The target is a DUF1905 domain-containing protein.

Target sequence: MKFSTTMFQTGNNTGIEVPESVVEALGAGKRPPVNVTVNGYAYRSTIAPMGGQYLIPFSSDKRKETGIGGGDAIEVELTLDTAPRTVEPPEDLAAALAAVPGAAEAFAALSPSRQKAHVTSIEGAKAQETRERRIAKTVAELTS

Starting binder sequence: SFYDIEDVLDIIEELAERGKKGESIEELKKEFREAMEESGGDPDEFNFYYDVAIKEIKRMRRQ

The predicted pose of the binder on its target:
Amino acid sequence: MKFSTTMFQTGNNTGIEVPESVVEALGAGKRPPVNVTVNGYAYRSTIAPMGGQYLIPFSSDKRKETGIGGGDAIEVELTLDTAPRTVEPPEDLAAALAAVPGAAEAFAALSPSRQKAHVTSIEGAKAQETRERRIAKTVAELTS
Amino acid sequence: SFYDIEDVLDIIEELAERGKKGESIEELKKEFREAMEESGGDPDEFNFYYDVAIKEIKRMRRQ
């Protein structure tokens, strides 16, 4: 799906307003994950309904890389992003999840951000005893 | 990152509806910051959507 627009700006933040007809043509609901190309610069993002608009963020780092800013004319291409977005648990967490009925399924059903929060907490442990306690806590929370 | 967007959007939508009903923008900002810290979400995506939501709250209050 291709369209031309002007880089939308609100405060110090920039983004892309996506026409409703384009969202409908993508056929994947109101929050589809997308591969975005803006004047040839490609990145992954999400379309979201917000304030009566369908919007995609365009971060400050992307502005620096491209020179594109608020009010600039842009050529946009969107395709649905069907790539897997799961977080790989470390071996000891994966083994603990597999050992308890339903725990692996419950972990897989968490959003990627929730999965990452558990993995980050476990991997941040400096002592093995602390790491094991955090794994047990994760499994217990998923099965309570 | 891309993986965090669903949680951010759910929070922002809830906060926007409460703001349209008259809750304090300063308290909504505080709740947003606390939720962002808990989620580990992408600040650039949060700030973009948050600014749009605040603008919409202010527009609705002027009607």

All structures and binding outcomes here are computed predictions, not measurements.

## Variant 1

Binder F2 has no steady target contact, D10 forms a salt bridge with target R31, and E56 rests against target G51. Do F2A, D10N and E56P together keep, gain or lose binding?

Prediction: Likely to lose binding. No reliable pose emerges. Losing the salt bridge or putting proline in a helix could each be responsible.

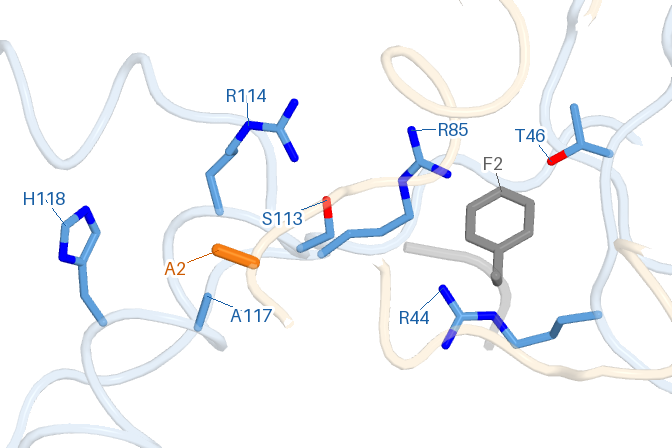
F2A overlaid on the earlier pose near target S113, R114 and A117, with the old side chain gray, the new orange and target residues blue. These views use one predicted model apiece and draw its polar contacts as dashes; a bond that most other predictions lack is treated as absent in the text.

## Variant 2

Binder N47 grazes target N13, E56 meets target G51, and F2 lacks a steady partner. Verdict on F2Y, N47L and E56N?

Prediction: Detrimental. The binder cannot be placed confidently, so no contacts explain the loss.

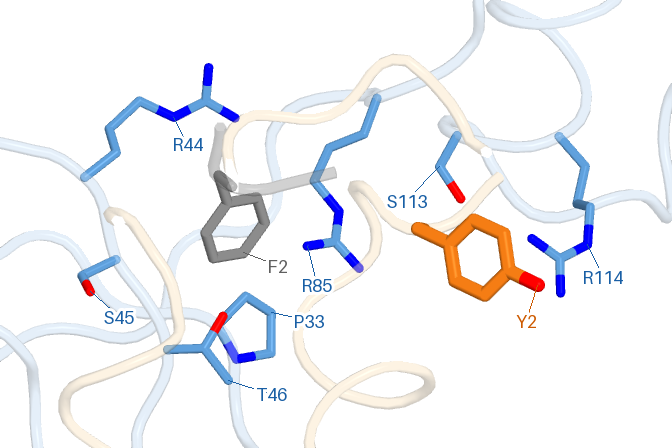
F2Y overlaid on the earlier pose near target T46, R85 and R114.

## Variant 3

Neither binder G40, in a loop, nor Y50, in helix 3, steadily touches the target. Do G40D and Y50F make the binder less sticky?

Prediction: No, stickier, and this becomes the working design. D40 brushes target K116, F50 makes no steady contact, and binder D51 switches its hydrogen bond from target N13 to T10. Attraction between aspartate and lysine may help, but neither replacement is tested alone.

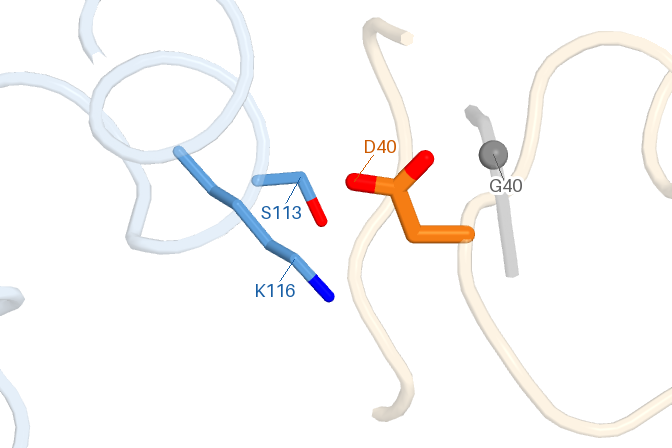
G40D with target S113 and K116.

## Variant 4

Binder E6, in helix 1, forms a salt bridge with target R31. Is E6D expected to keep, gain or lose binding?

Prediction: Likely to keep it, and E6 stays. D6 retains the bridge and makes a backbone hydrogen bond to R31, suggesting that either acid can reach this arginine.

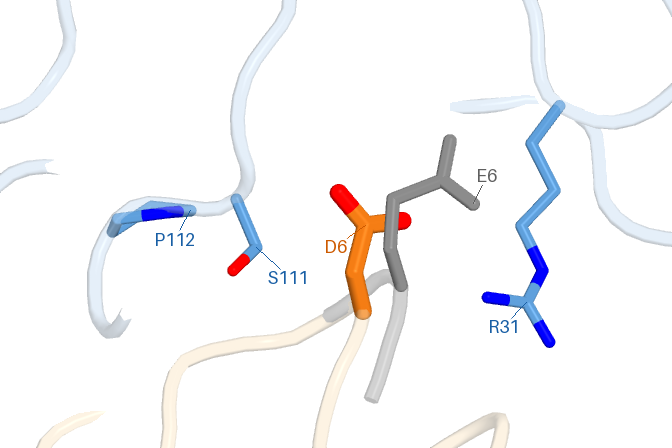
E6D with target R31, S111 and P112.

## Variant 5

Binder F2 grazes target S113, and D10 pairs with target R31. Binder Y49 lies against target A48, M50, L55 and P57, hydrogen bonding to the backbone of T46 and L55. Verdict on F2Y, D10E and Y49M?

Prediction: Detrimental. Y2 meets target R114 and E10 keeps the salt bridge, while binder E6 gains one with target R85 and L9 leaves target R31. M49 preserves the packing but, lacking a hydroxyl, loses the hydrogen bonds, a plausible though unisolated cause.

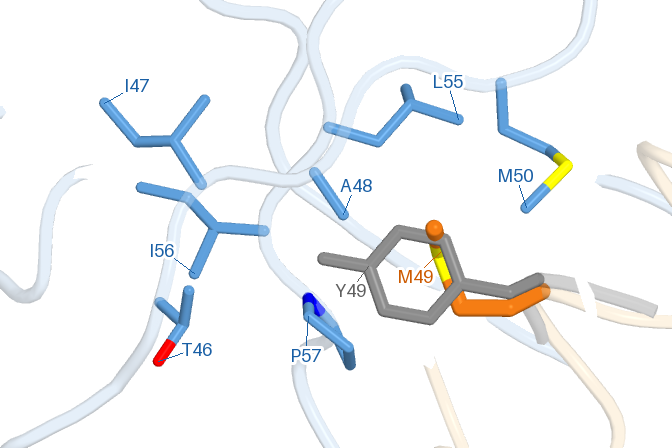
Y49M with target T46, A48, M50, L55 and P57.

## Variant 6

In binder helix 3, E45 touches target P57, and F48 nestles among target F8, T10, N13, T14, G15, L55 and P57. Do E45V and F48T make the binder less sticky?

Prediction: Yes, far less sticky, with no dependable pose. Small, polar threonine probably cannot cover the ring's broad footprint, although both new residues are also beta-branched and may weaken the helix.

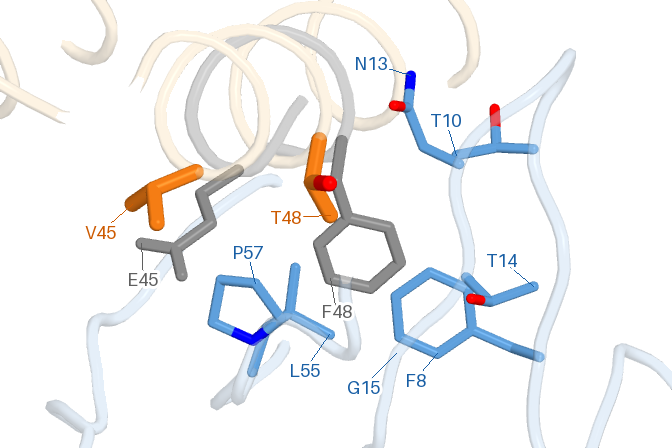
F48T and E45V with target F8, T10, L55 and P57.

## Variant 7

Binder D44 touches target S59 and hydrogen bonds to S60, while binder E45 meets target P57. Do D44E and E45D keep, gain or lose binding?

Prediction: Likely to gain binding, and both join the working design. E44 keeps the hydrogen bonds, adding packing against target S60 and a salt bridge with R63. D45 still meets P57, and binder I5 now touches target T46. Glutamate's longer reach at position 44 may explain the pair's benefit.

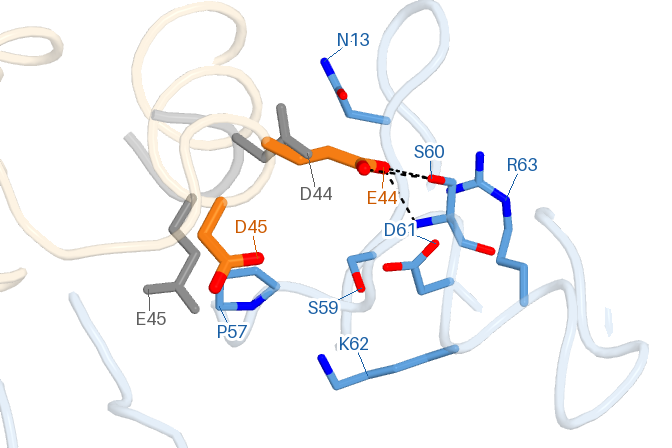
D44E and E45D with target P57, S59, S60 and R63.

## Variant 8

Binder L9 sits against target R31 and A48, while binder E44 engages target S59, S60 and R63. Verdict on L9Q and E44W?

Prediction: Strongly detrimental. No reliable complex emerges. Glutamine may suit leucine's nonpolar contacts poorly, and bulky tryptophan cannot reproduce a carboxylate's bonds. Either could contribute.

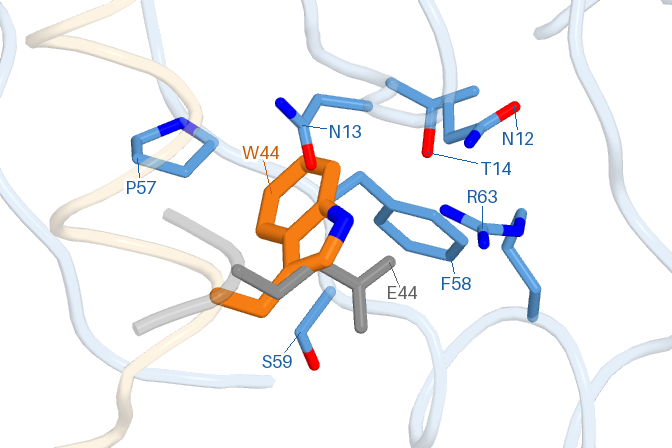
E44W with target N13, P57, S59 and R63.

## Variant 9

Binder L9 leans from helix 1 onto target R31 and A48. Does L9D alone make the binder less sticky?

Prediction: Yes, far less sticky, and its placement becomes uncertain. Even beside an arginine, this position appears to need hydrophobic bulk, perhaps because stripping water from a short, charged side chain is costly.

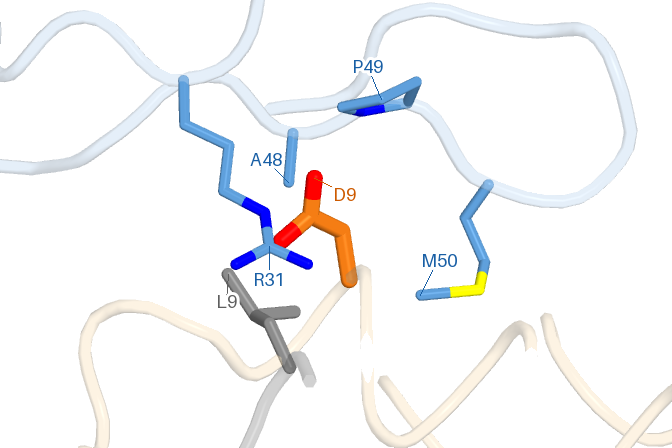
L9D overlaid on the earlier pose near target R31, A48, P49 and M50.

## Variant 10

Binder F2, in the opening loop, now rests on target A117. Is F2M expected to keep, gain or lose binding?

Prediction: Likely to gain binding, so M2 is carried forward. It has no steady contact here, binder D4 leaves target S113, and E44 loses its bridge to target R63. The contacts do not explain the gain, but suggest that this bridge is dispensable.

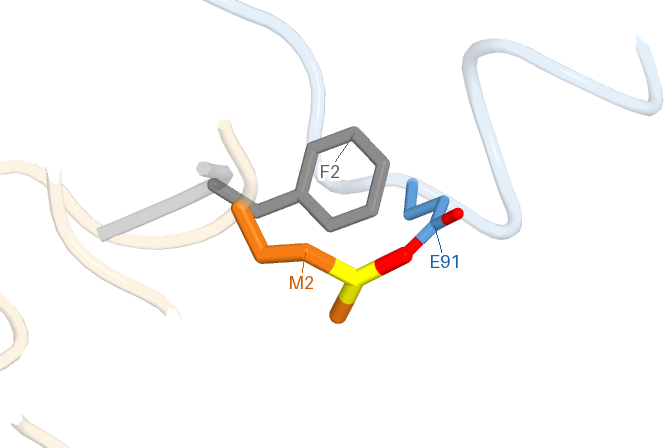
F2M near target E91, with the old binder overlaid on the new pose.

## Variant 11

Binder E13 forms a salt bridge with target R31 and touches M50, while binder E56 meets target G51. Verdict on E13L and E56L?

Prediction: Strongly detrimental. The leucines keep the M50 and G51 contacts, but the bridge disappears. Losing a polar partner for R31 is a likely cost, though E56L may share the blame.

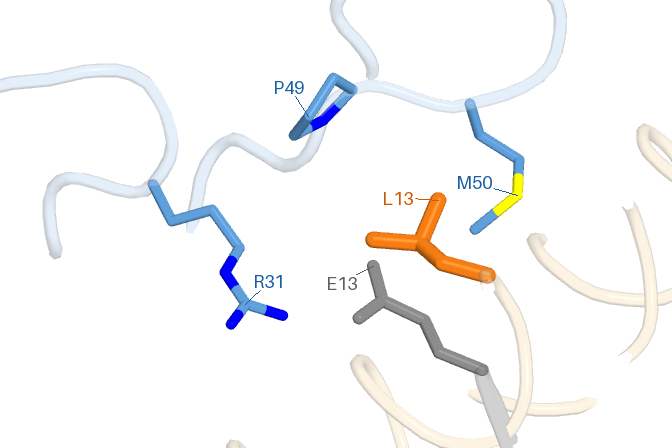
E13L with target R31, P49 and M50.

## Variant 12

Binder E6 has a backbone hydrogen bond to target R31. Binder A16, in helix 1, and M36, in helix 2, lack steady target contacts. Do E6S, A16Q and M36V make the binder less sticky?

Prediction: No, stickier, and all three enter the working design. S6 keeps the backbone bond and adds a side-chain hydrogen bond to R31. Q16 skims target M50 and G51, while V36 finds no steady partner. The serine hydroxyl may help, but its share is unknown.

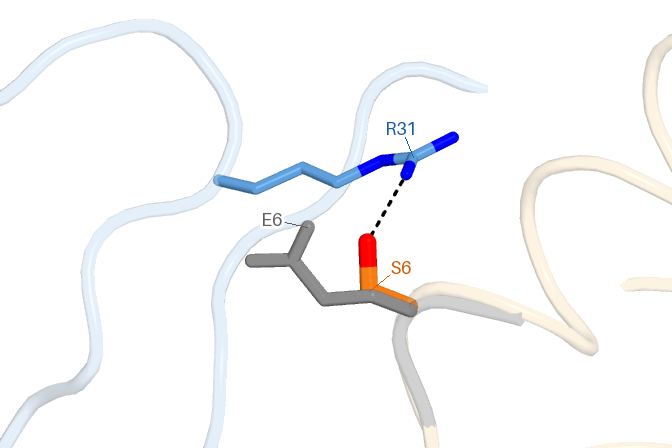
E6S beside target R31, with the old binder overlaid on the new pose.

## Variant 13

Binder E13 pairs with target R31 and touches M50. Binder E44 lies against target S59 and hydrogen bonds to S60. Do E13N and E44G keep, gain or lose binding?

Prediction: Likely to lose binding. Binder N13 retains only the M50 contact, and G44 merely brushes target N13. Lost polar bonds at both sites probably matter, and glycine may also loosen helix 3.

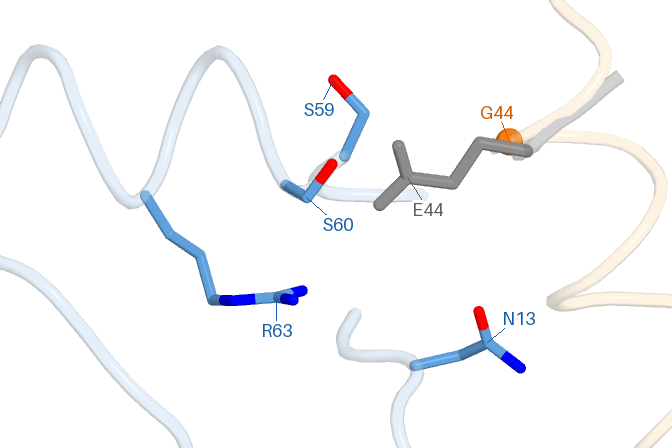
E44G with target N13, S59, S60 and R63.

## Variant 14

Binder I5, in helix 1, currently has no consistent target contact. Verdict on I5L?

Prediction: Neutral, so I5 stays. L5 reaches target T46 and binder D7 forms a salt bridge with target R114, but these contacts apparently add little.

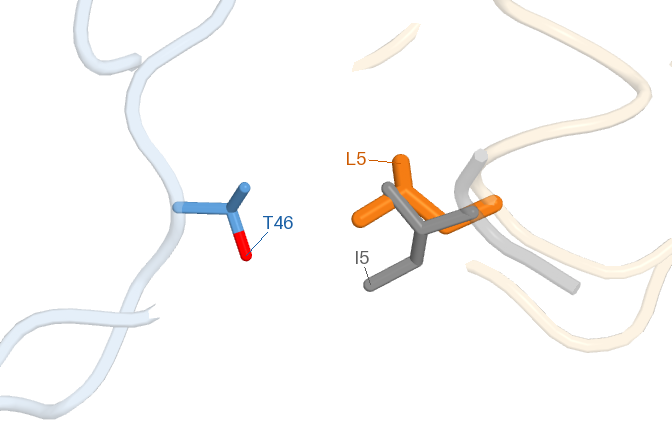
I5L with target T46.

## Variant 15

Binder Q16 skims target M50 and G51, while binder D51 touches and hydrogen bonds to target T10. Do Q16L and D51H make the binder less sticky?

Prediction: No, about equally sticky, and neither is adopted. Both preserve the earlier contacts, suggesting that hydrogen bonding matters more than negative charge at position 51.

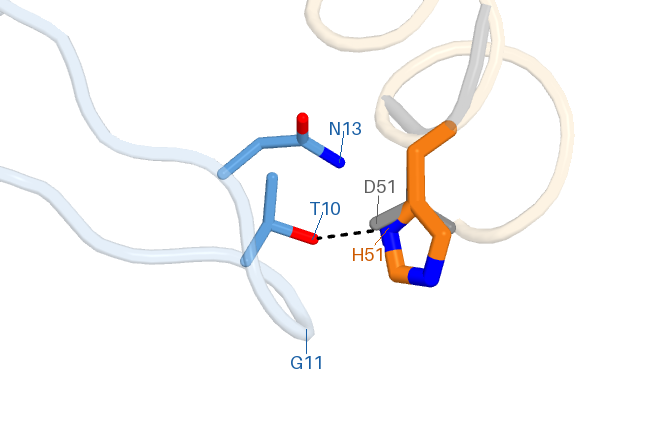
D51H with target T10, G11 and N13.

## Variant 16

Binder N47, in helix 3, only grazes target N13. Is N47A expected to keep, gain or lose binding?

Prediction: Likely to keep it, and N47 stays. Alanine makes the same light contact, so the amide seems unnecessary. Binder D7 gains a bridge to target R114 and D40 meets target A117, without evident benefit.

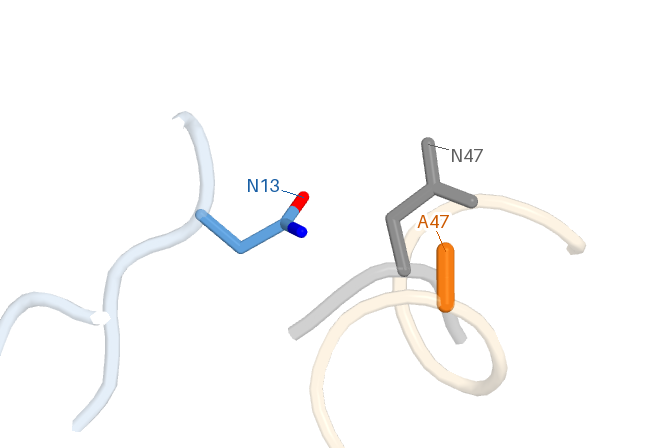
N47A with target N13.

## Variant 17

Binder S6 hydrogen bonds to target R31, while binder E13 bridges to R31 and touches target M50. Verdict on S6D and E13H?

Prediction: Neutral, leaving the working design unchanged. D6 keeps the backbone bond and forms a salt bridge with R31. H13 loses its bridge but still touches M50 and hydrogen bonds to the backbone of target P49. These exchanges may offset each other.

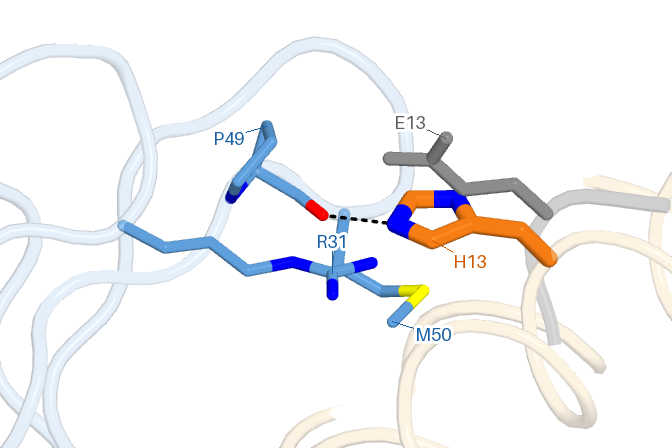
E13H with target R31, P49 and M50.

## What the predictions favor

The best design is variant 12, which carries F2M, E6S, A16Q, M36V, G40D, D44E, E45D and Y50F. It is predicted to bind far better than the start, with a confidently modelled interface.

Final binder sequence: SMYDISDVLDIIEELQERGKKGESIEELKKEFREAVEESDGDPEDFNFYFDVAIKEIKRMRRQ

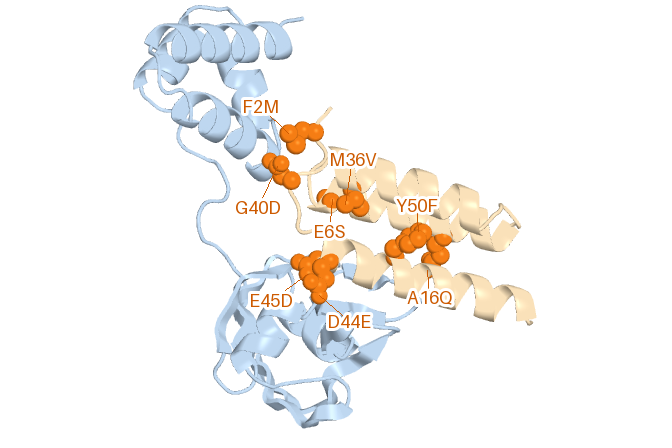
The final complex, with the target pale blue, the binder pale orange and side chains that differ from the start as orange spheres.

The predictions favor an aromatic core on binder helix 3. F48 covers the target's strand surface around F8, T10 and L55, while Y49 combines packing with hydrogen bonds to the target backbone. Both are replaced only alongside other residues, so their importance is inferred. Binder I12, V52 and A53, never varied, add nonpolar contact with target M50. Around this core, the favored binder has glutamate at 44 reaching target S60, aspartate at 45 against target P57, and a hydrogen bonding side chain at 51 for target T10.

On helix 1, the predictions favor hydrophobic L9, flanked by acidic or polar residues at 6, 10 and 13 around target R31. Methionine is preferred at position 2 for unclear reasons, although the final model shows a backbone hydrogen bond to target R114.

The clearest thing to avoid is aspartate at 9. Combined replacements also argue against removing the rings at 48 and 49, putting glycine or tryptophan at 44, or exchanging both E13 and E56 for leucine.